Client: The target is an ArsR family transcriptional regulator from the PVC group.

Target sequence: MLKYDRNCCKREAEVFKALGHPTRLWIVQQLADGEHCVCEFVEAVGADFSTISKHLSVLKQAGVIEDDKRGKSVYYRLACPCVLAMLDCVSKR

Starting nanobody sequence: QVQLVESGGGLVQAGGSLRLSCAASGFTFPVVEVWWYRQAPGKEREWVAAIAMRGGTTWYADSVKGRFTISRDNAKNTVYLQMNSLKPEDTAVYYCNVFERLPSGRLTSYWGQGTQVTVSA

Consultant: Every structure and binding outcome here is a prediction, and none is a measurement.

Client: Numbering each chain sequentially, the first step changes binder phenylalanine 99 to lysine and leucine 107 to phenylalanine, both in CDR3. Phe99 rests against target Leu84 and Asp88. Leu107 touches target Leu84 and Gln29, and its backbone hydrogen-bonds to the latter. What is the expected effect on binding?

Consultant: Binding is expected to fall sharply, so the starting design remains the template, the best design so far. The variant has no reliable pose. Burying a charge or crowding the interface could be responsible, but this step cannot separate the mutations.

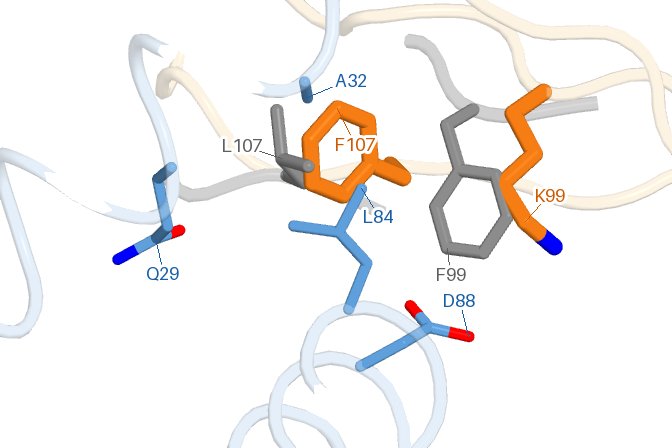
Phenylalanine 99 to lysine and leucine 107 to phenylalanine, with old side chains gray, new ones orange, and target Gln29, Ala32, Leu84 and Asp88 blue. Each close-up shows one of several predicted models, with close polar atoms joined by dashes; the description keeps to bonds found in a majority of the models.

Client: In CDR1, Trp35 lies against target Pro81, Cys82, Leu84 and Ala85. Would tryptophan 35 to methionine count as affinity-maturing?

Consultant: Yes, predicted affinity improves, and Met35 joins the template. It keeps only target Pro81 and Leu84 as partners. A slimmer, flexible side chain may fit this nonpolar patch more comfortably than a rigid double ring.

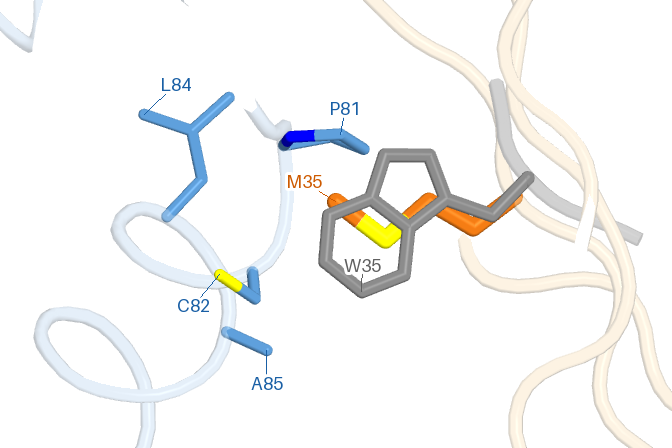
Tryptophan 35 to methionine, beside target Pro81, Cys82, Leu84 and Ala85.

Client: Next is leucine 107 to phenylalanine alone, where the binder meets target Gln29 and Leu84. Does it lose or gain affinity relative to the template?

Consultant: It loses a great deal of predicted affinity and is dropped. No dependable pose emerges, so crowding by the ring is only an inference. This mutation could account for the first step's result, leaving the effect of Lys99 unknown.

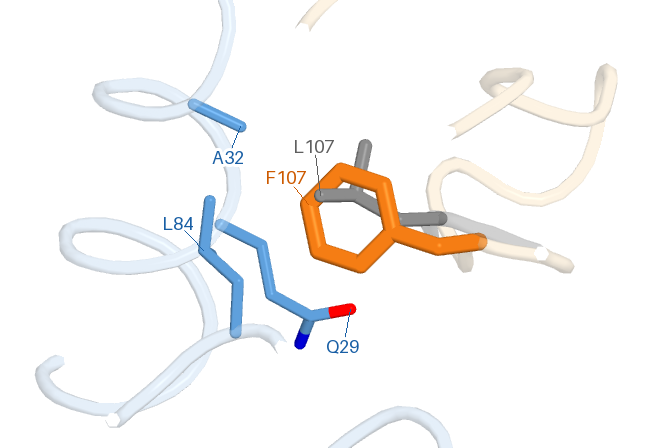
Leucine 107 to phenylalanine, beside target Gln29, Ala32 and Leu84.

Client: Arg106 in CDR3 only grazes target Gln29 and Ser91. How should arginine 106 to glutamine affect binding?

Consultant: Essentially no effect is expected, and the template keeps arginine. Glutamine just brushes target Gln29, suggesting that the positive charge contributes little here.

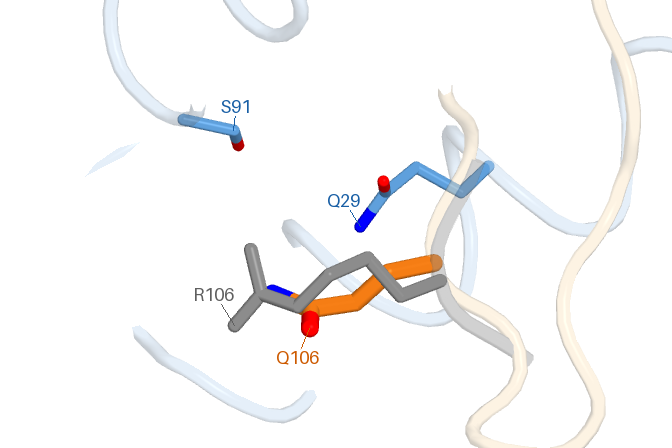
Arginine 106 to glutamine, beside target Gln29 and Ser91.

Client: Also in CDR3, Arg101 forms a salt bridge with target Asp33 and hydrogen-bonds to target Gln30, which also bonds to the backbone of binder Gly105. Would arginine 101 to glutamate with glycine 105 to asparagine mature affinity?

Consultant: No, predicted affinity erodes severely, and neither is kept. The variant cannot be placed with confidence. Glutamate probably turns attraction to target Asp33 into repulsion, though the asparagine may contribute too.

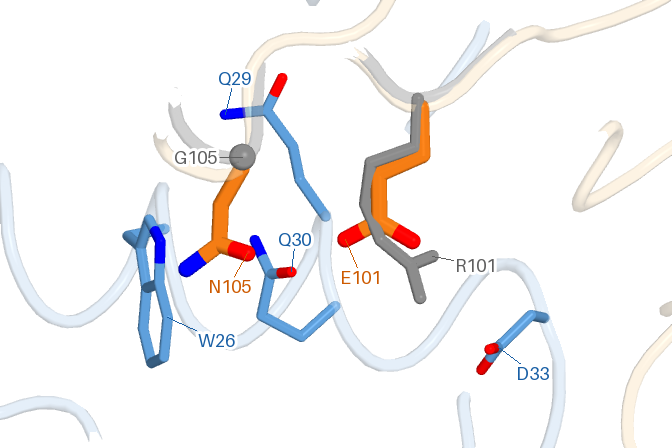
Arginine 101 to glutamate and glycine 105 to asparagine, overlaid on the template's pose beside target Trp26, Gln29, Gln30 and Asp33.

Client: Take arginine 101 to tryptophan, at that same contact with target Gln30 and Asp33. Is affinity gained or lost?

Consultant: The prediction is a loss, so arginine stays. Tryptophan leans on target Gln29 and Gln30 but cannot form the salt bridge. Binder Gly105 also loses its bond to target Gln30, and binder Leu107 leaves target Leu84, so the bulk may disturb the loop.

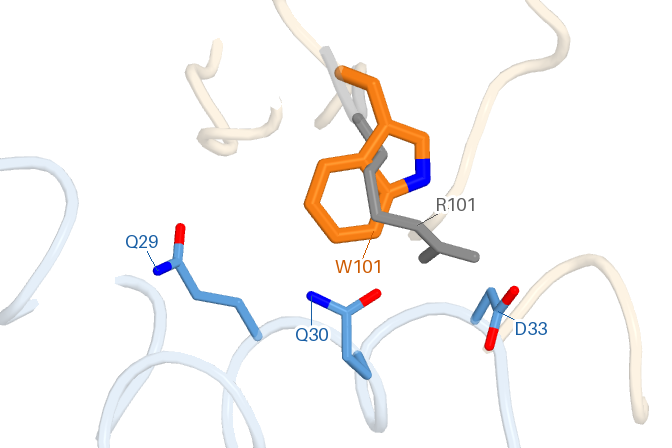
Arginine 101 to tryptophan, beside target Gln29, Gln30 and Asp33.

Client: The next step pairs glycine 55 to lysine in CDR2 with serine 109 to glycine in CDR3. Gly55 has no consistent partner, while Ser109 hydrogen-bonds to target Asp88 and Lys92 through both backbone and side chain. What effect is expected?

Consultant: Binding is expected to strengthen, and both enter the template. Lys55 touches target Gly34 and bonds to the backbone of target Glu35, while Gly109 retains the backbone bonds. Binder Trp47 now meets target Cys80 and Cys82, and binder Thr57 bonds to target Glu35. In exchange, binder Val32 loosens its packing and binder Arg54 loses its backbone bond to target Asp33. The nanobody seems to settle differently, but neither mutation can take sole credit.

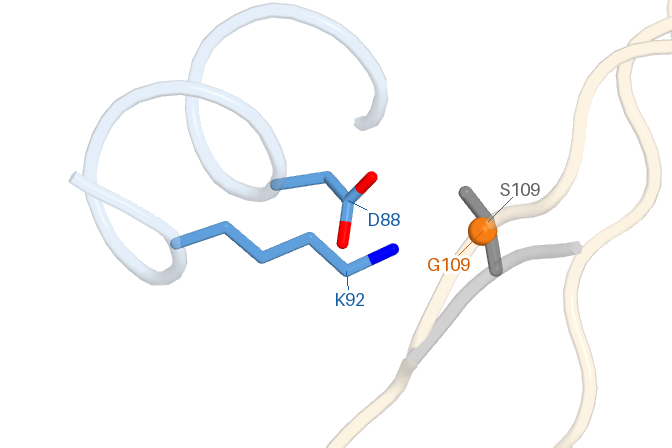
Serine 109 to glycine, beside target Asp88 and Lys92.

Client: Val32 in CDR1 now hardly reaches target Ala32 and Asp33. Is valine 32 to lysine an affinity-maturing change?

Consultant: No, modelled affinity declines, and valine stays. Lysine gains a salt bridge to target Asp33, but binder Ala52 loses contact with that residue, and binder Arg101 and Thr57 lose hydrogen bonds to target Gln30 and Glu35, respectively. The new pairing may disrupt more than it adds.

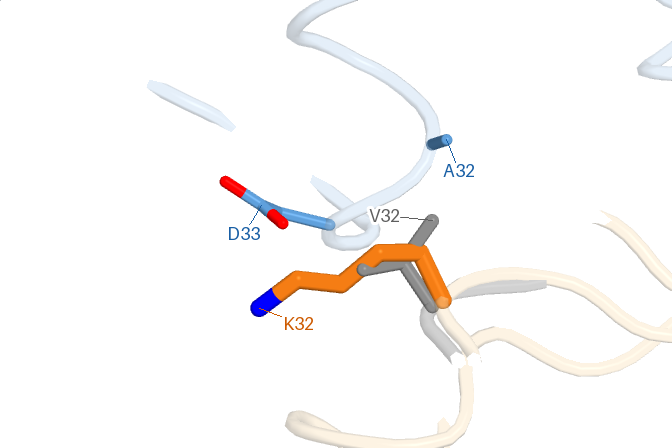
Valine 32 to lysine, beside target Ala32 and Asp33.

Client: Binder Met35 currently rests on target Pro81. Does reverting methionine 35 to tryptophan lose or gain affinity?

Consultant: A large loss is predicted, so methionine remains. Tryptophan again covers target Pro81, Cys82, Leu84 and Ala85, but binder Trp47 loses target Cys82 and binder Phe99 loses target Ala85. The ring apparently makes its contacts at its neighbours' expense.

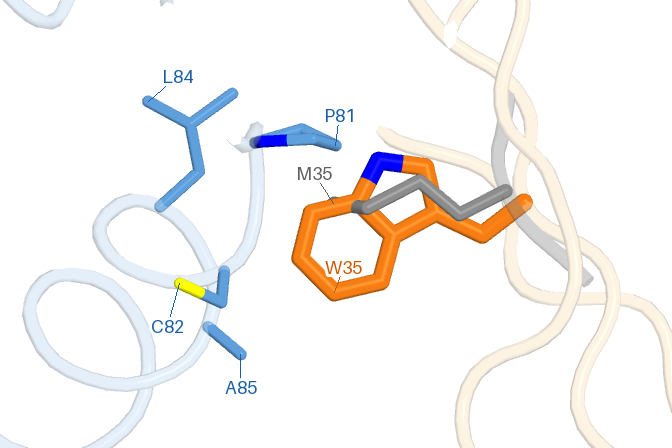
Methionine 35 to tryptophan, beside target Pro81, Cys82, Leu84 and Ala85.

Client: Binder Phe99 sits against Leu84, Ala85 and Asp88 on a target helix. What should phenylalanine 99 to tryptophan do to binding?

Consultant: It is expected to diminish binding and is set aside. Tryptophan touches the same residues, and binder Thr57 loses its bond to target Glu35. The contacts offer little explanation, though the larger ring may fit less well.

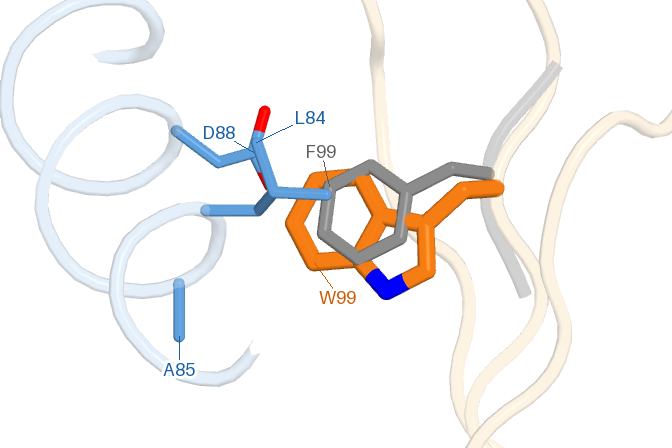
Phenylalanine 99 to tryptophan, beside target Leu84, Ala85 and Asp88.

Client: Binder Arg101 now bonds to the target's Gln29 backbone and Gln30, besides pairing with its Asp33. Would arginine 101 to leucine mature affinity?

Consultant: No, computed affinity erodes, and the template stands. Leucine merely skims target Gln30, and a salt bridge from binder Arg54 to target Asp33 does not make up the difference. The replacements tried suggest that this position needs arginine's charge and hydrogen bonding.

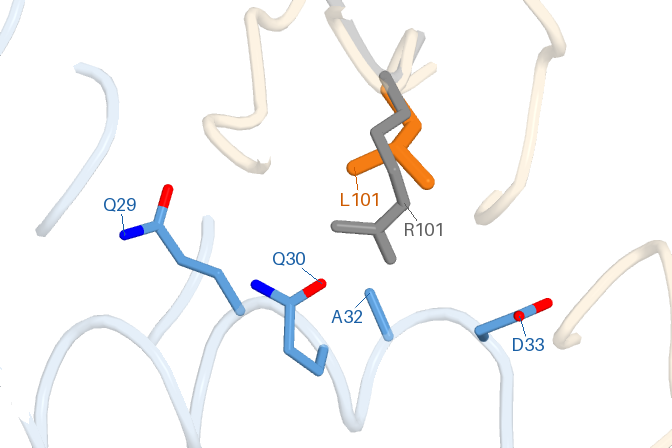
Arginine 101 to leucine, beside target Gln29, Gln30, Ala32 and Asp33.

Client: Binder Gly109 holds target Asp88 and Lys92 through its backbone. Does glycine 109 to glutamate bring a gain or a loss?

Consultant: It brings a steep loss in predicted affinity, so glycine stays. Glutamate presses against target Asp88, where the negative charges probably repel. Contacts elsewhere go too, including binder Glu33 with target Ala32 and binder Trp47 with target Cys82.

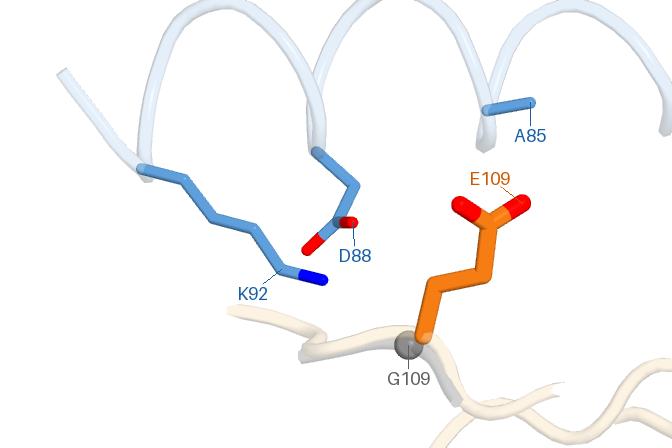
Glycine 109 to glutamate, beside target Ala85, Asp88 and Lys92.

Client: Its CDR3 neighbour Thr108 hydrogen-bonds to target Lys92. What is the expected effect of threonine 108 to tyrosine?

Consultant: Binding is expected to stay about level, and threonine is retained. Tyrosine lies along target Lys92, apparently an even trade of a hydrogen bond for packing.

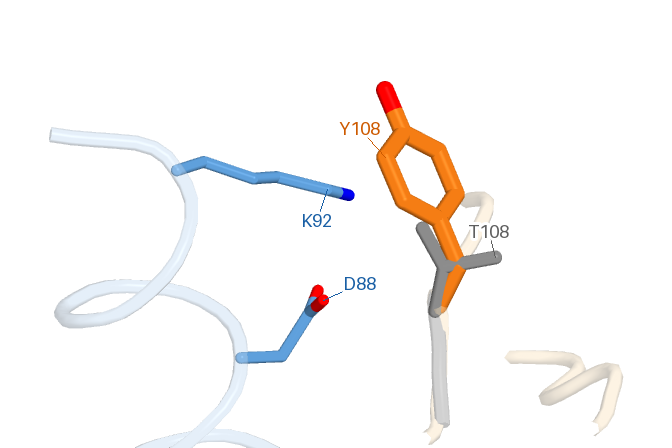
Threonine 108 to tyrosine, beside target Asp88 and Lys92.

Client: Binder Gly105 now lightly touches target Gln30, and binder Leu107 still meets target Gln29 and Leu84. Would glycine 105 to asparagine with leucine 107 to valine be affinity-maturing?

Consultant: No, predicted affinity drops, and neither carries forward. Asn105 bonds through its backbone to target Gln30, while Val107 keeps target Gln29 but misses Leu84. Valine's shorter reach is a plausible cause, though it is not isolated here.

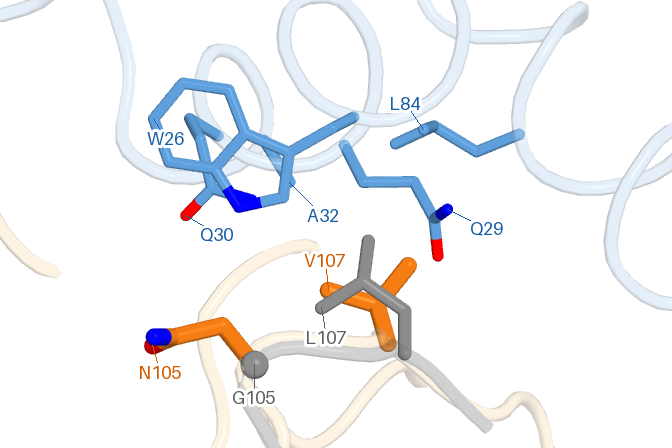
Glycine 105 to asparagine and leucine 107 to valine, beside target Trp26, Gln29, Gln30, Ala32 and Leu84.

Client: In this template, binder Arg106 hydrogen-bonds to target Ser91. Does arginine 106 to threonine lose or gain affinity?

Consultant: Neither, by prediction, so the template is unchanged. Threonine rests against target Gln29 instead. Together with the glutamine result, this suggests a tolerant position.

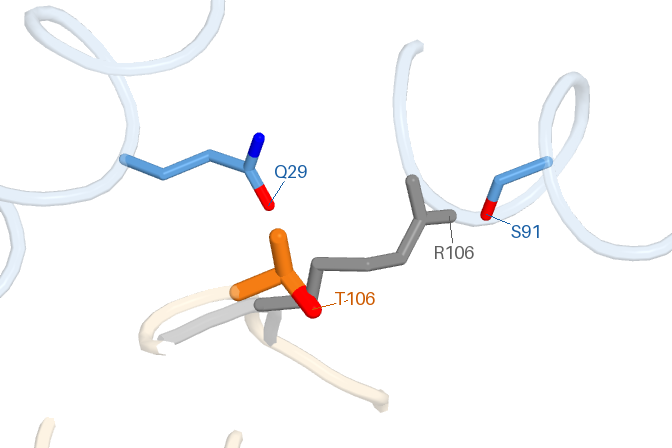
Arginine 106 to threonine, beside target Gln29 and Ser91.

Client: How should leucine 107 to alanine affect binding, given the leucine's contacts with target Gln29 and Leu84?

Consultant: Binding is expected to weaken, and leucine stays. Alanine preserves the backbone bond to target Gln29 but loses the packing against both residues, while nearby hydrogen bonds rearrange. With phenylalanine also faring poorly, the site seems to suit a medium-sized nonpolar side chain.

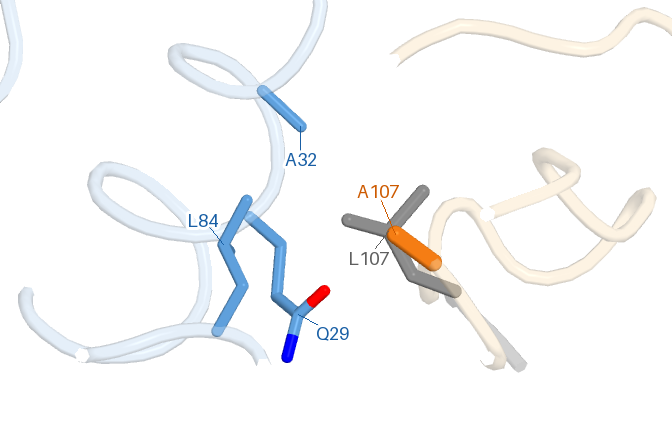
Leucine 107 to alanine, beside target Gln29, Ala32 and Leu84.

Client: Glu33 in CDR1 touches target Ala32. Would glutamate 33 to isoleucine mature affinity?

Consultant: Yes, modelled affinity rises, and Ile33 joins the template. It keeps target Ala32 and adds Pro81 and Leu84, a nonpolar cluster that probably suits a hydrocarbon better than a carboxylate. Binder Thr57 loses its bond to target Glu35, as in several poorer variants, so that loss alone is unlikely to explain their results.

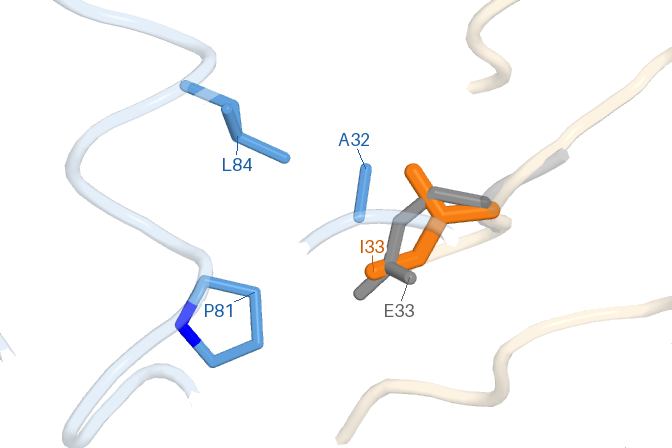
Glutamate 33 to isoleucine, beside target Ala32, Pro81 and Leu84.

Client: Asn97 in CDR3 makes only glancing contact with target Ala85. Does asparagine 97 to isoleucine gain or lose affinity against the template?

Consultant: Neither gain nor loss is predicted, and asparagine stays. Isoleucine also scarcely reaches target Ala85, so it probably buries little extra surface.

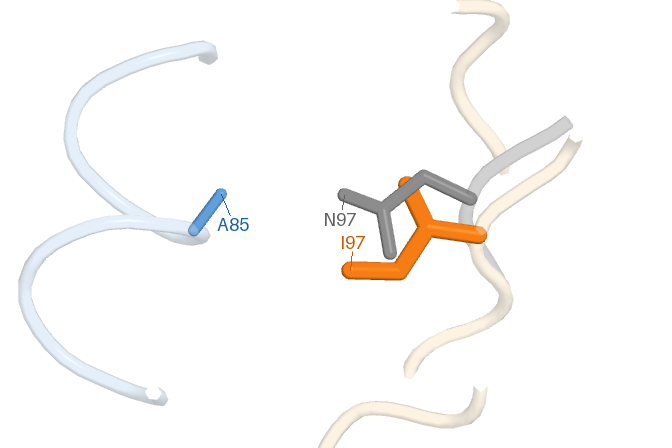
Asparagine 97 to isoleucine, beside target Ala85.

Client: Which design is best overall?

Consultant: It combines glutamate 33 to isoleucine, tryptophan 35 to methionine, glycine 55 to lysine and serine 109 to glycine. It is predicted to bind far better than the start, with a confidently modelled interface.

Final sequence: QVQLVESGGGLVQAGGSLRLSCAASGFTFPVVIVMWYRQAPGKEREWVAAIAMRKGTTWYADSVKGRFTISRDNAKNTVYLQMNSLKPEDTAVYYCNVFERLPSGRLTGYWGQGTQVTVSA

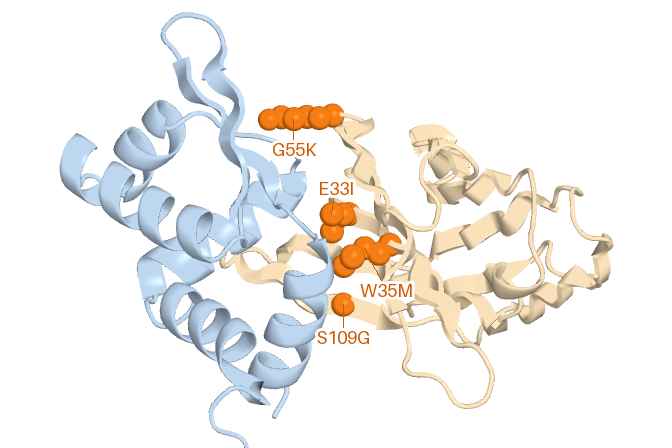
The final complex, with the target pale blue, the binder pale orange and side chains that differ from the start as orange spheres.

Client: What does this target want from a binder?

Consultant: The predictions favor well-sized nonpolar side chains around target Pro81 and Leu84, supplied by binder Ile33, Met35, Phe99 and Leu107. Binder Trp47 and Trp59 also meet target Pro81, though no step varies them. Among polar contacts, they favor binder Arg101 facing target Gln29, Gln30 and Asp33. Binder Lys55 and Gly109 are favored as a pair, the former bonding to the target's Glu35 backbone and the latter to its Asp88 and Lys92. Binder positions 97, 106 and 108 tolerate the substitutions tried.

On the binder, the predictions argue against larger rings at 35, 99 or 107, shortening Leu107, replacing Arg101, lysine at 32, and an acidic side chain at 109. They favor side chains that fit while leaving their neighbours' contacts in place.